Researcher: Which surface does this nanobody cover on its target, a HicB family toxin-antitoxin protein from Actinomycetota?

The target sequence: MSTGTTNNSLHVIANVSRDGRWWMVEVPGIGLTQARRLAEVESMARGLVAVVRDVSEDDVQVTIHYQPVDGVDVAAKLEAIEDARRLAAEYEQRVRQQTRALALALAERHVPQRDIGAVLGVSGQRAHQLLSA

The starting nanobody: EVQLVESGGGLVQPGGSLTLSCAASGFTFSEASLAWYRQAPGKKRELVAGIPIGGSTYYMDSVKGRFTISRDNAKNSVYLQMNSLRAEDTAVYYCAALQMEPKLRFYWGQGTLVTVSS

Modeller: It covers several strands and a neighbouring, largely hydrophobic helix. The structures and binding changes are computational predictions, not observations. Numbering runs sequentially along each chain, without an antibody scheme.

Researcher: With that nanobody as the working design, what does valine in place of Ile53, in CDR2, do?

Modeller: The mutant ranks about the same. Valine loses the target's Trp22 but keeps packing and a backbone hydrogen bond with its Gln34. Only improvements are carried forward.

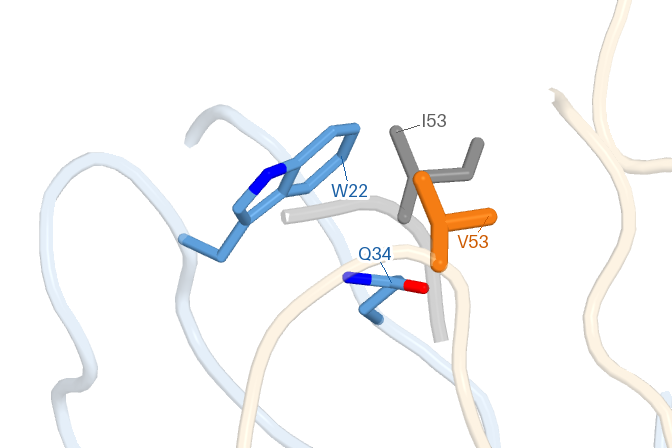
Valine in place of Ile53 near target Trp22 and Gln34, with the old side chain gray, the new orange and target residues blue. Each close-up shows one of several predicted models, with close polar atoms joined by dashes; a bond that most other predictions lack is treated as absent in the text.

Researcher: Tryptophan in place of Pro52, with threonine in place of Met100 in CDR3?

Modeller: The ranking hardly moves. They gain hydrogen bonds to the target's Thr33 backbone and Gln34 respectively, but lost packing and backbone bonds elsewhere may offset that.

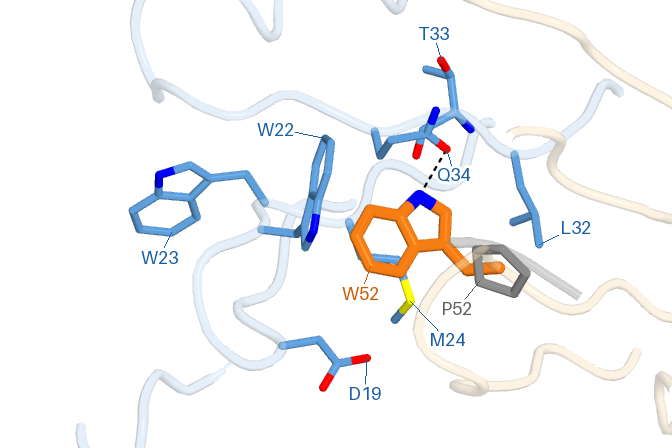
Tryptophan in place of Pro52, near target Met24 and Thr33.

Researcher: Leucine in place of Pro52, with valine in place of Ile53?

Modeller: This ranks level too. Leucine extends the packing to target Thr33 and Gln34, while backbone bonds to target Asp19 and Arg53 disappear.

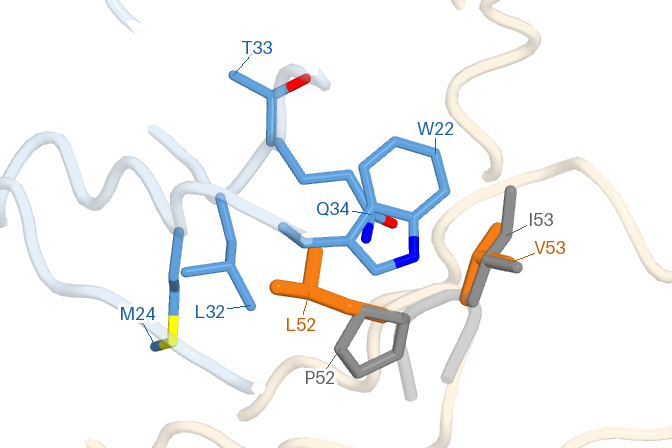
Leucine and valine in place of Pro52 and Ile53, near target Gln34.

Researcher: Phenylalanine in place of Pro52, and arginine in place of Phe106 in CDR3?

Modeller: By the model, this mutant is far less likely to bind. It cannot be placed reliably, so its contacts are unknown. Phe106 normally covers target Leu48, Val51 and Val52, where burying a charge would plausibly be costly, but either mutation could be responsible.

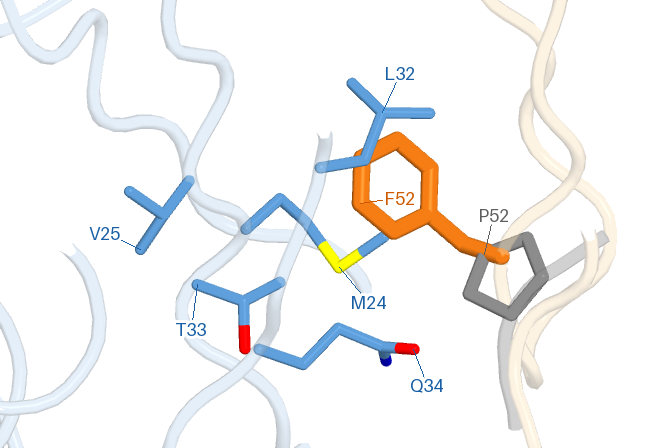
Phenylalanine in place of Pro52, near target Met24 and Leu32.

Researcher: Proline in place of Ile53, and glutamine in place of Met100?

Modeller: The modelled interface deteriorates. Both positions let go of target Trp22, and position 53 loses its backbone hydrogen bonds, perhaps because proline constrains the loop and lacks an amide hydrogen. Glutamine's share is unclear.

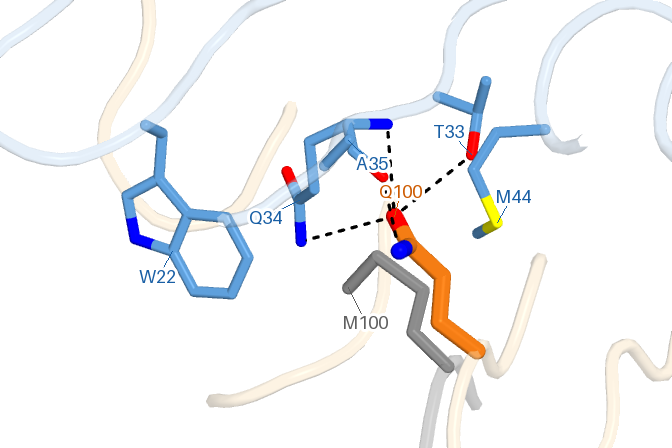
Glutamine in place of Met100, near target Gln34 and Met44.

Researcher: Isoleucine in place of Ser33 in CDR1, and phenylalanine in place of Tyr58 in CDR2?

Modeller: That ranks better and becomes the working design. Serine only grazes the target's Gln34, whereas isoleucine lies against its Leu32, Thr33 and Gln34. Phenylalanine still rests on target Glu26, without tyrosine's hydrogen bond. Fuller coverage of the strand may explain the gain, though the mutations come together.

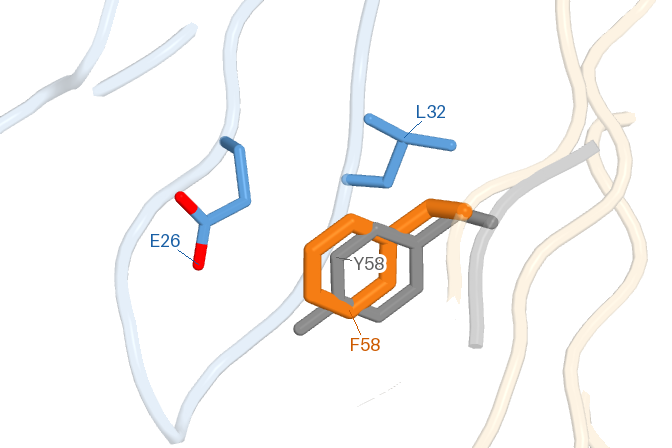
Phenylalanine in place of Tyr58, near target Glu26 and Leu32.

Researcher: Glutamine in place of Met100, with methionine in place of Leu104, both in CDR3?

Modeller: The modelled interface improves, and both are kept. Glutamine hydrogen-bonds to the target's Thr33 and Gln34 backbone. Methionine, longer and more flexible than leucine, retains Gly47 and Val51 on the target helix and also reaches its Met44 and Leu48.

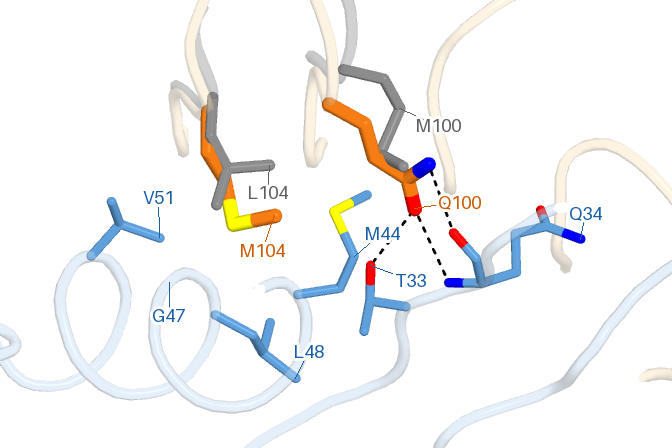
Glutamine and methionine in place of Met100 and Leu104, near target Thr33, Met44 and Leu48.

Researcher: What about alanine in place of Met104?

Modeller: It ranks worse. Alanine loses the target's Met44 and Leu48 and scarcely reaches its Gly47 and Val51, suggesting that this patch needs a long nonpolar side chain.

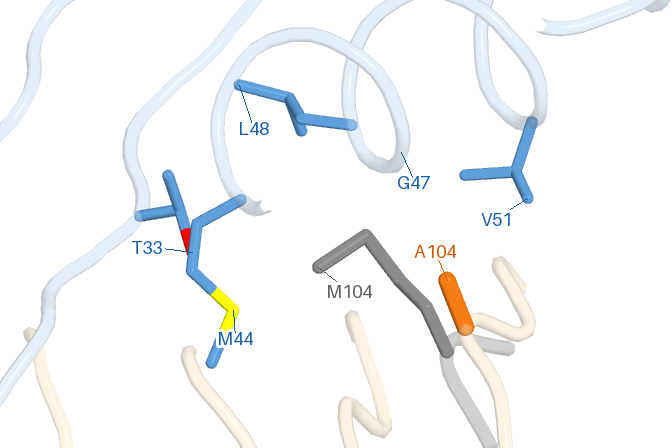
Alanine in place of Met104, near target Gly47 and Val51.

Researcher: Methionine in place of Ile51, in CDR2?

Modeller: Predicted binding is essentially unchanged. Isoleucine only brushes target Leu32 and methionine makes no lasting contact, so the position seems peripheral.

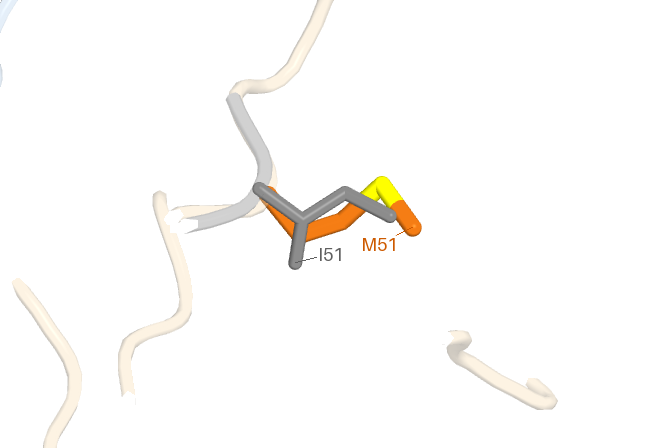
Methionine in place of Ile51, with no target residue close enough to draw.

Researcher: Aspartate in place of Ile33?

Modeller: Binding becomes less likely, by the model. Aspartate hydrogen-bonds to the target's Thr33 but gives up packing against its Leu32 and Gln34. That bond probably cannot repay the lost packing and the cost of stripping water from a charge.

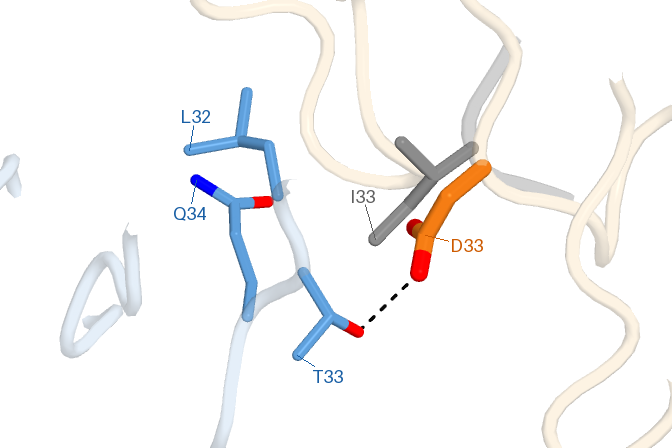
Aspartate in place of Ile33, near target Leu32, Thr33 and Gln34.

Researcher: Leucine in place of both Gly54, in CDR2, and Met104?

Modeller: This mutant ranks worse. Leu54 adds contact with target Trp22, but Leu104 falls short of target Met44 and Leu48. That loss echoes the alanine mutant, though removing a flexible glycine may also matter.

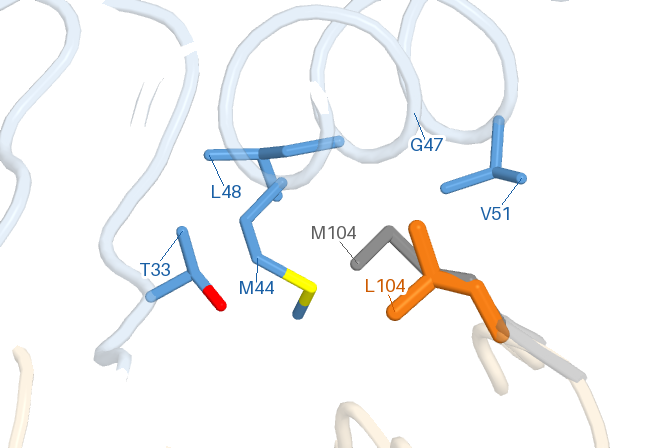
Leucine in place of Met104, near target Met44 and Leu48.

Researcher: Tryptophan in place of Pro52, now alone?

Modeller: The model finds it more likely to bind, so it joins the working design. Proline here touches only the target's Met24; the broad indole also covers its Leu32 and Gln34, and tryptophan hydrogen-bonds to its Thr33 backbone. Earlier, the accompanying Thr100 or the different surroundings may have masked this benefit.

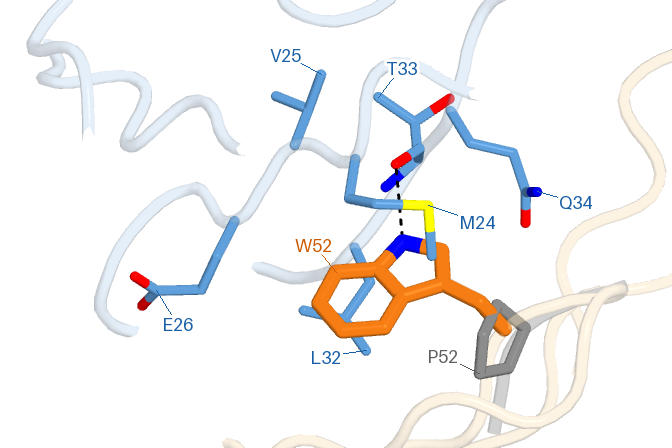
Tryptophan in place of Pro52, near target Met24, Leu32 and Gln34.

Researcher: Tyrosine in place of both Trp52 and Phe58?

Modeller: The modelled interface holds steady. Tyr52 covers similar ground and bonds to the backbone of target Val25 instead, while Tyr58 keeps target Glu26 and Leu32. Another aromatic ring apparently serves at each position.

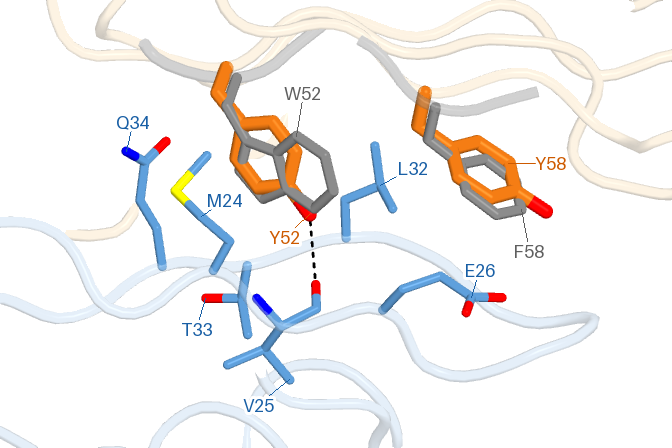
Tyrosine in place of Trp52 and Phe58, near target Val25, Glu26 and Leu32.

Researcher: Phenylalanine in place of Ile51, and arginine in place of Trp52?

Modeller: The pair ranks worse. Phe51 finds no stable contact. Arginine bonds to the target backbone at Val25 and Thr33 but loses target Gln34. A flexible, charged chain may substitute poorly for a flat ring, although Phe51 could also disturb the loop.

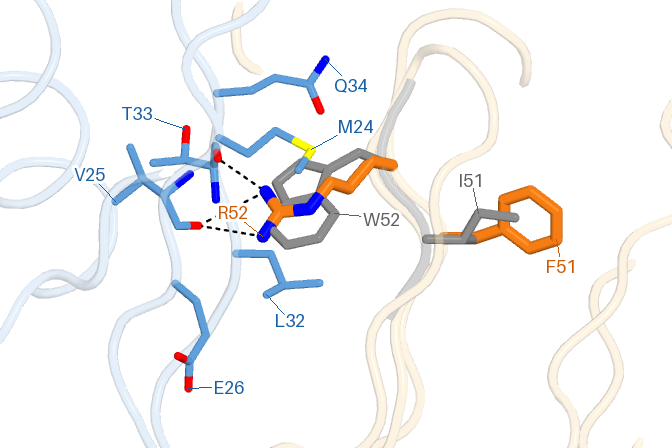
Phenylalanine and arginine in place of Ile51 and Trp52, near target Val25 and Thr33.

Researcher: Lysine in place of Ser56, in CDR2?

Modeller: There is no real change in rank. Serine's hydrogen bond to target Asp19 gives way to packing against that residue and target Met24, with no predicted salt bridge.

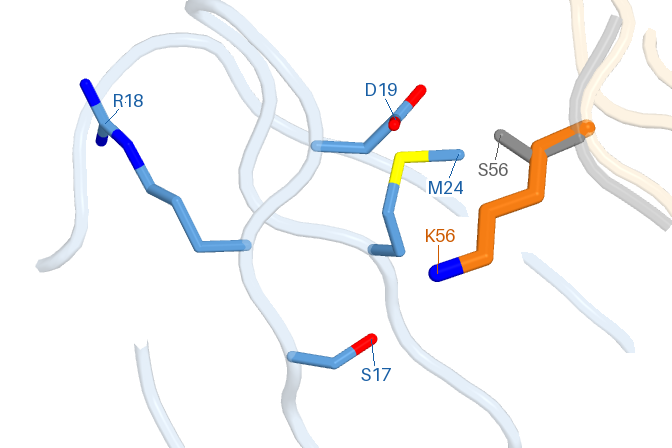
Lysine in place of Ser56, near target Asp19 and Met24.

Researcher: Threonine in place of Trp52?

Modeller: Here the modelled interface deteriorates. Threonine keeps the target's Met24 and Gln34 but loses its Leu32 and the bond to its Thr33 backbone. It is probably too small to span these strands.

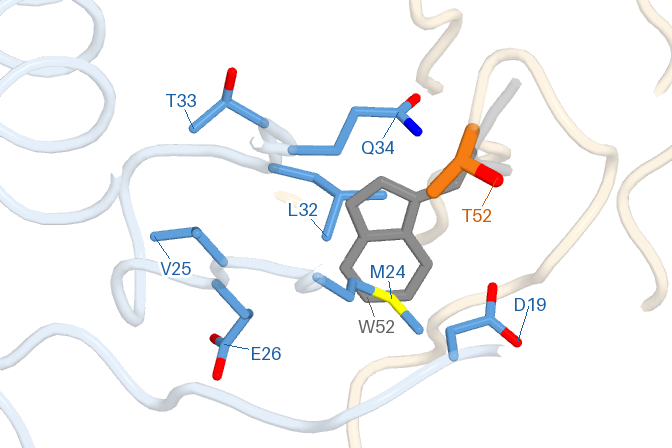
Threonine in place of Trp52, near target Met24, Leu32 and Gln34.

Researcher: Tyrosine in place of Phe58, and methionine in place of Gln100?

Modeller: The mutant is about as likely to bind, by the model. Tyrosine packs as phenylalanine does, and methionine trades glutamine's hydrogen bonds for packing against target Gln34. Both restore starting residues, which suggests that Ile33 and Met104 supply most of the earlier paired gains.

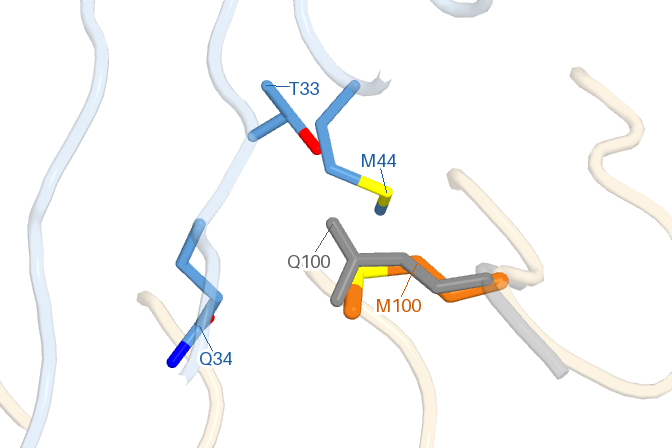
Methionine in place of Gln100, near target Thr33, Gln34 and Met44.

Researcher: Aspartate in place of Ser56, and leucine in place of Phe106?

Modeller: It ranks alongside the working design. Aspartate brings a like charge near target Asp19 but also touches target Met24. Leucine preserves the nonpolar contact with target Val51 and Val52, so a ring seems optional there.

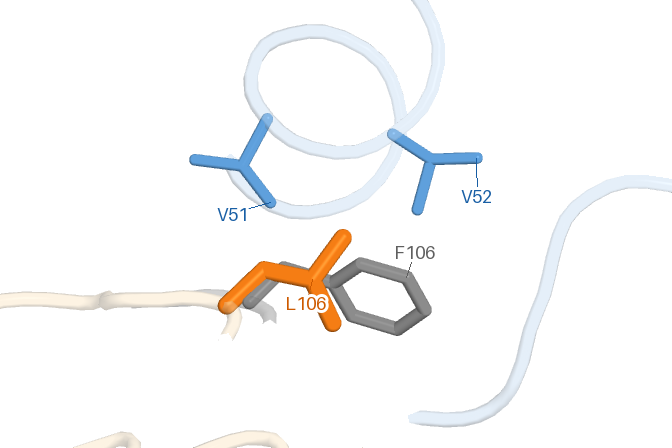
Leucine in place of Phe106, near target Val51 and Val52.

Researcher: Which design comes out best overall?

Modeller: The working design carrying Ile33, Trp52, Phe58, Gln100 and Met104. It ranks far better than the start, and its interface is predicted with confidence.

Its sequence: EVQLVESGGGLVQPGGSLTLSCAASGFTFSEAILAWYRQAPGKKRELVAGIWIGGSTFYMDSVKGRFTISRDNAKNSVYLQMNSLRAEDTAVYYCAALQQEPKMRFYWGQGTLVTVSS

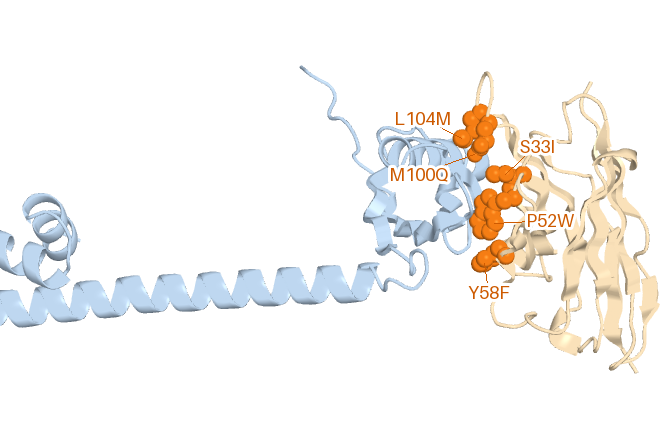
The final complex, with the target pale blue, the nanobody pale orange and side chains that differ from the start as orange spheres.

Researcher: So what does this target want from a binder?

Modeller: The predictions favor hydrophobic coverage of both strands and helix. On the strands, that means a nonpolar side chain such as isoleucine at binder position 33, and a large aromatic at 52 that can hydrogen-bond to the target backbone. On the helix, they favor methionine's reach at binder position 104 and a hydrophobic residue at 106. Positions 51, 56, 58 and 100 appear more tolerant.

They disfavor shortening Met104, putting threonine in place of Trp52, and putting aspartate at 33. Arginine at 52 or 106 and proline at 53 also look risky, although each appears only alongside another mutation. Polar bonds seem not to compensate when they come with a charge and cost packing at the centre of this surface.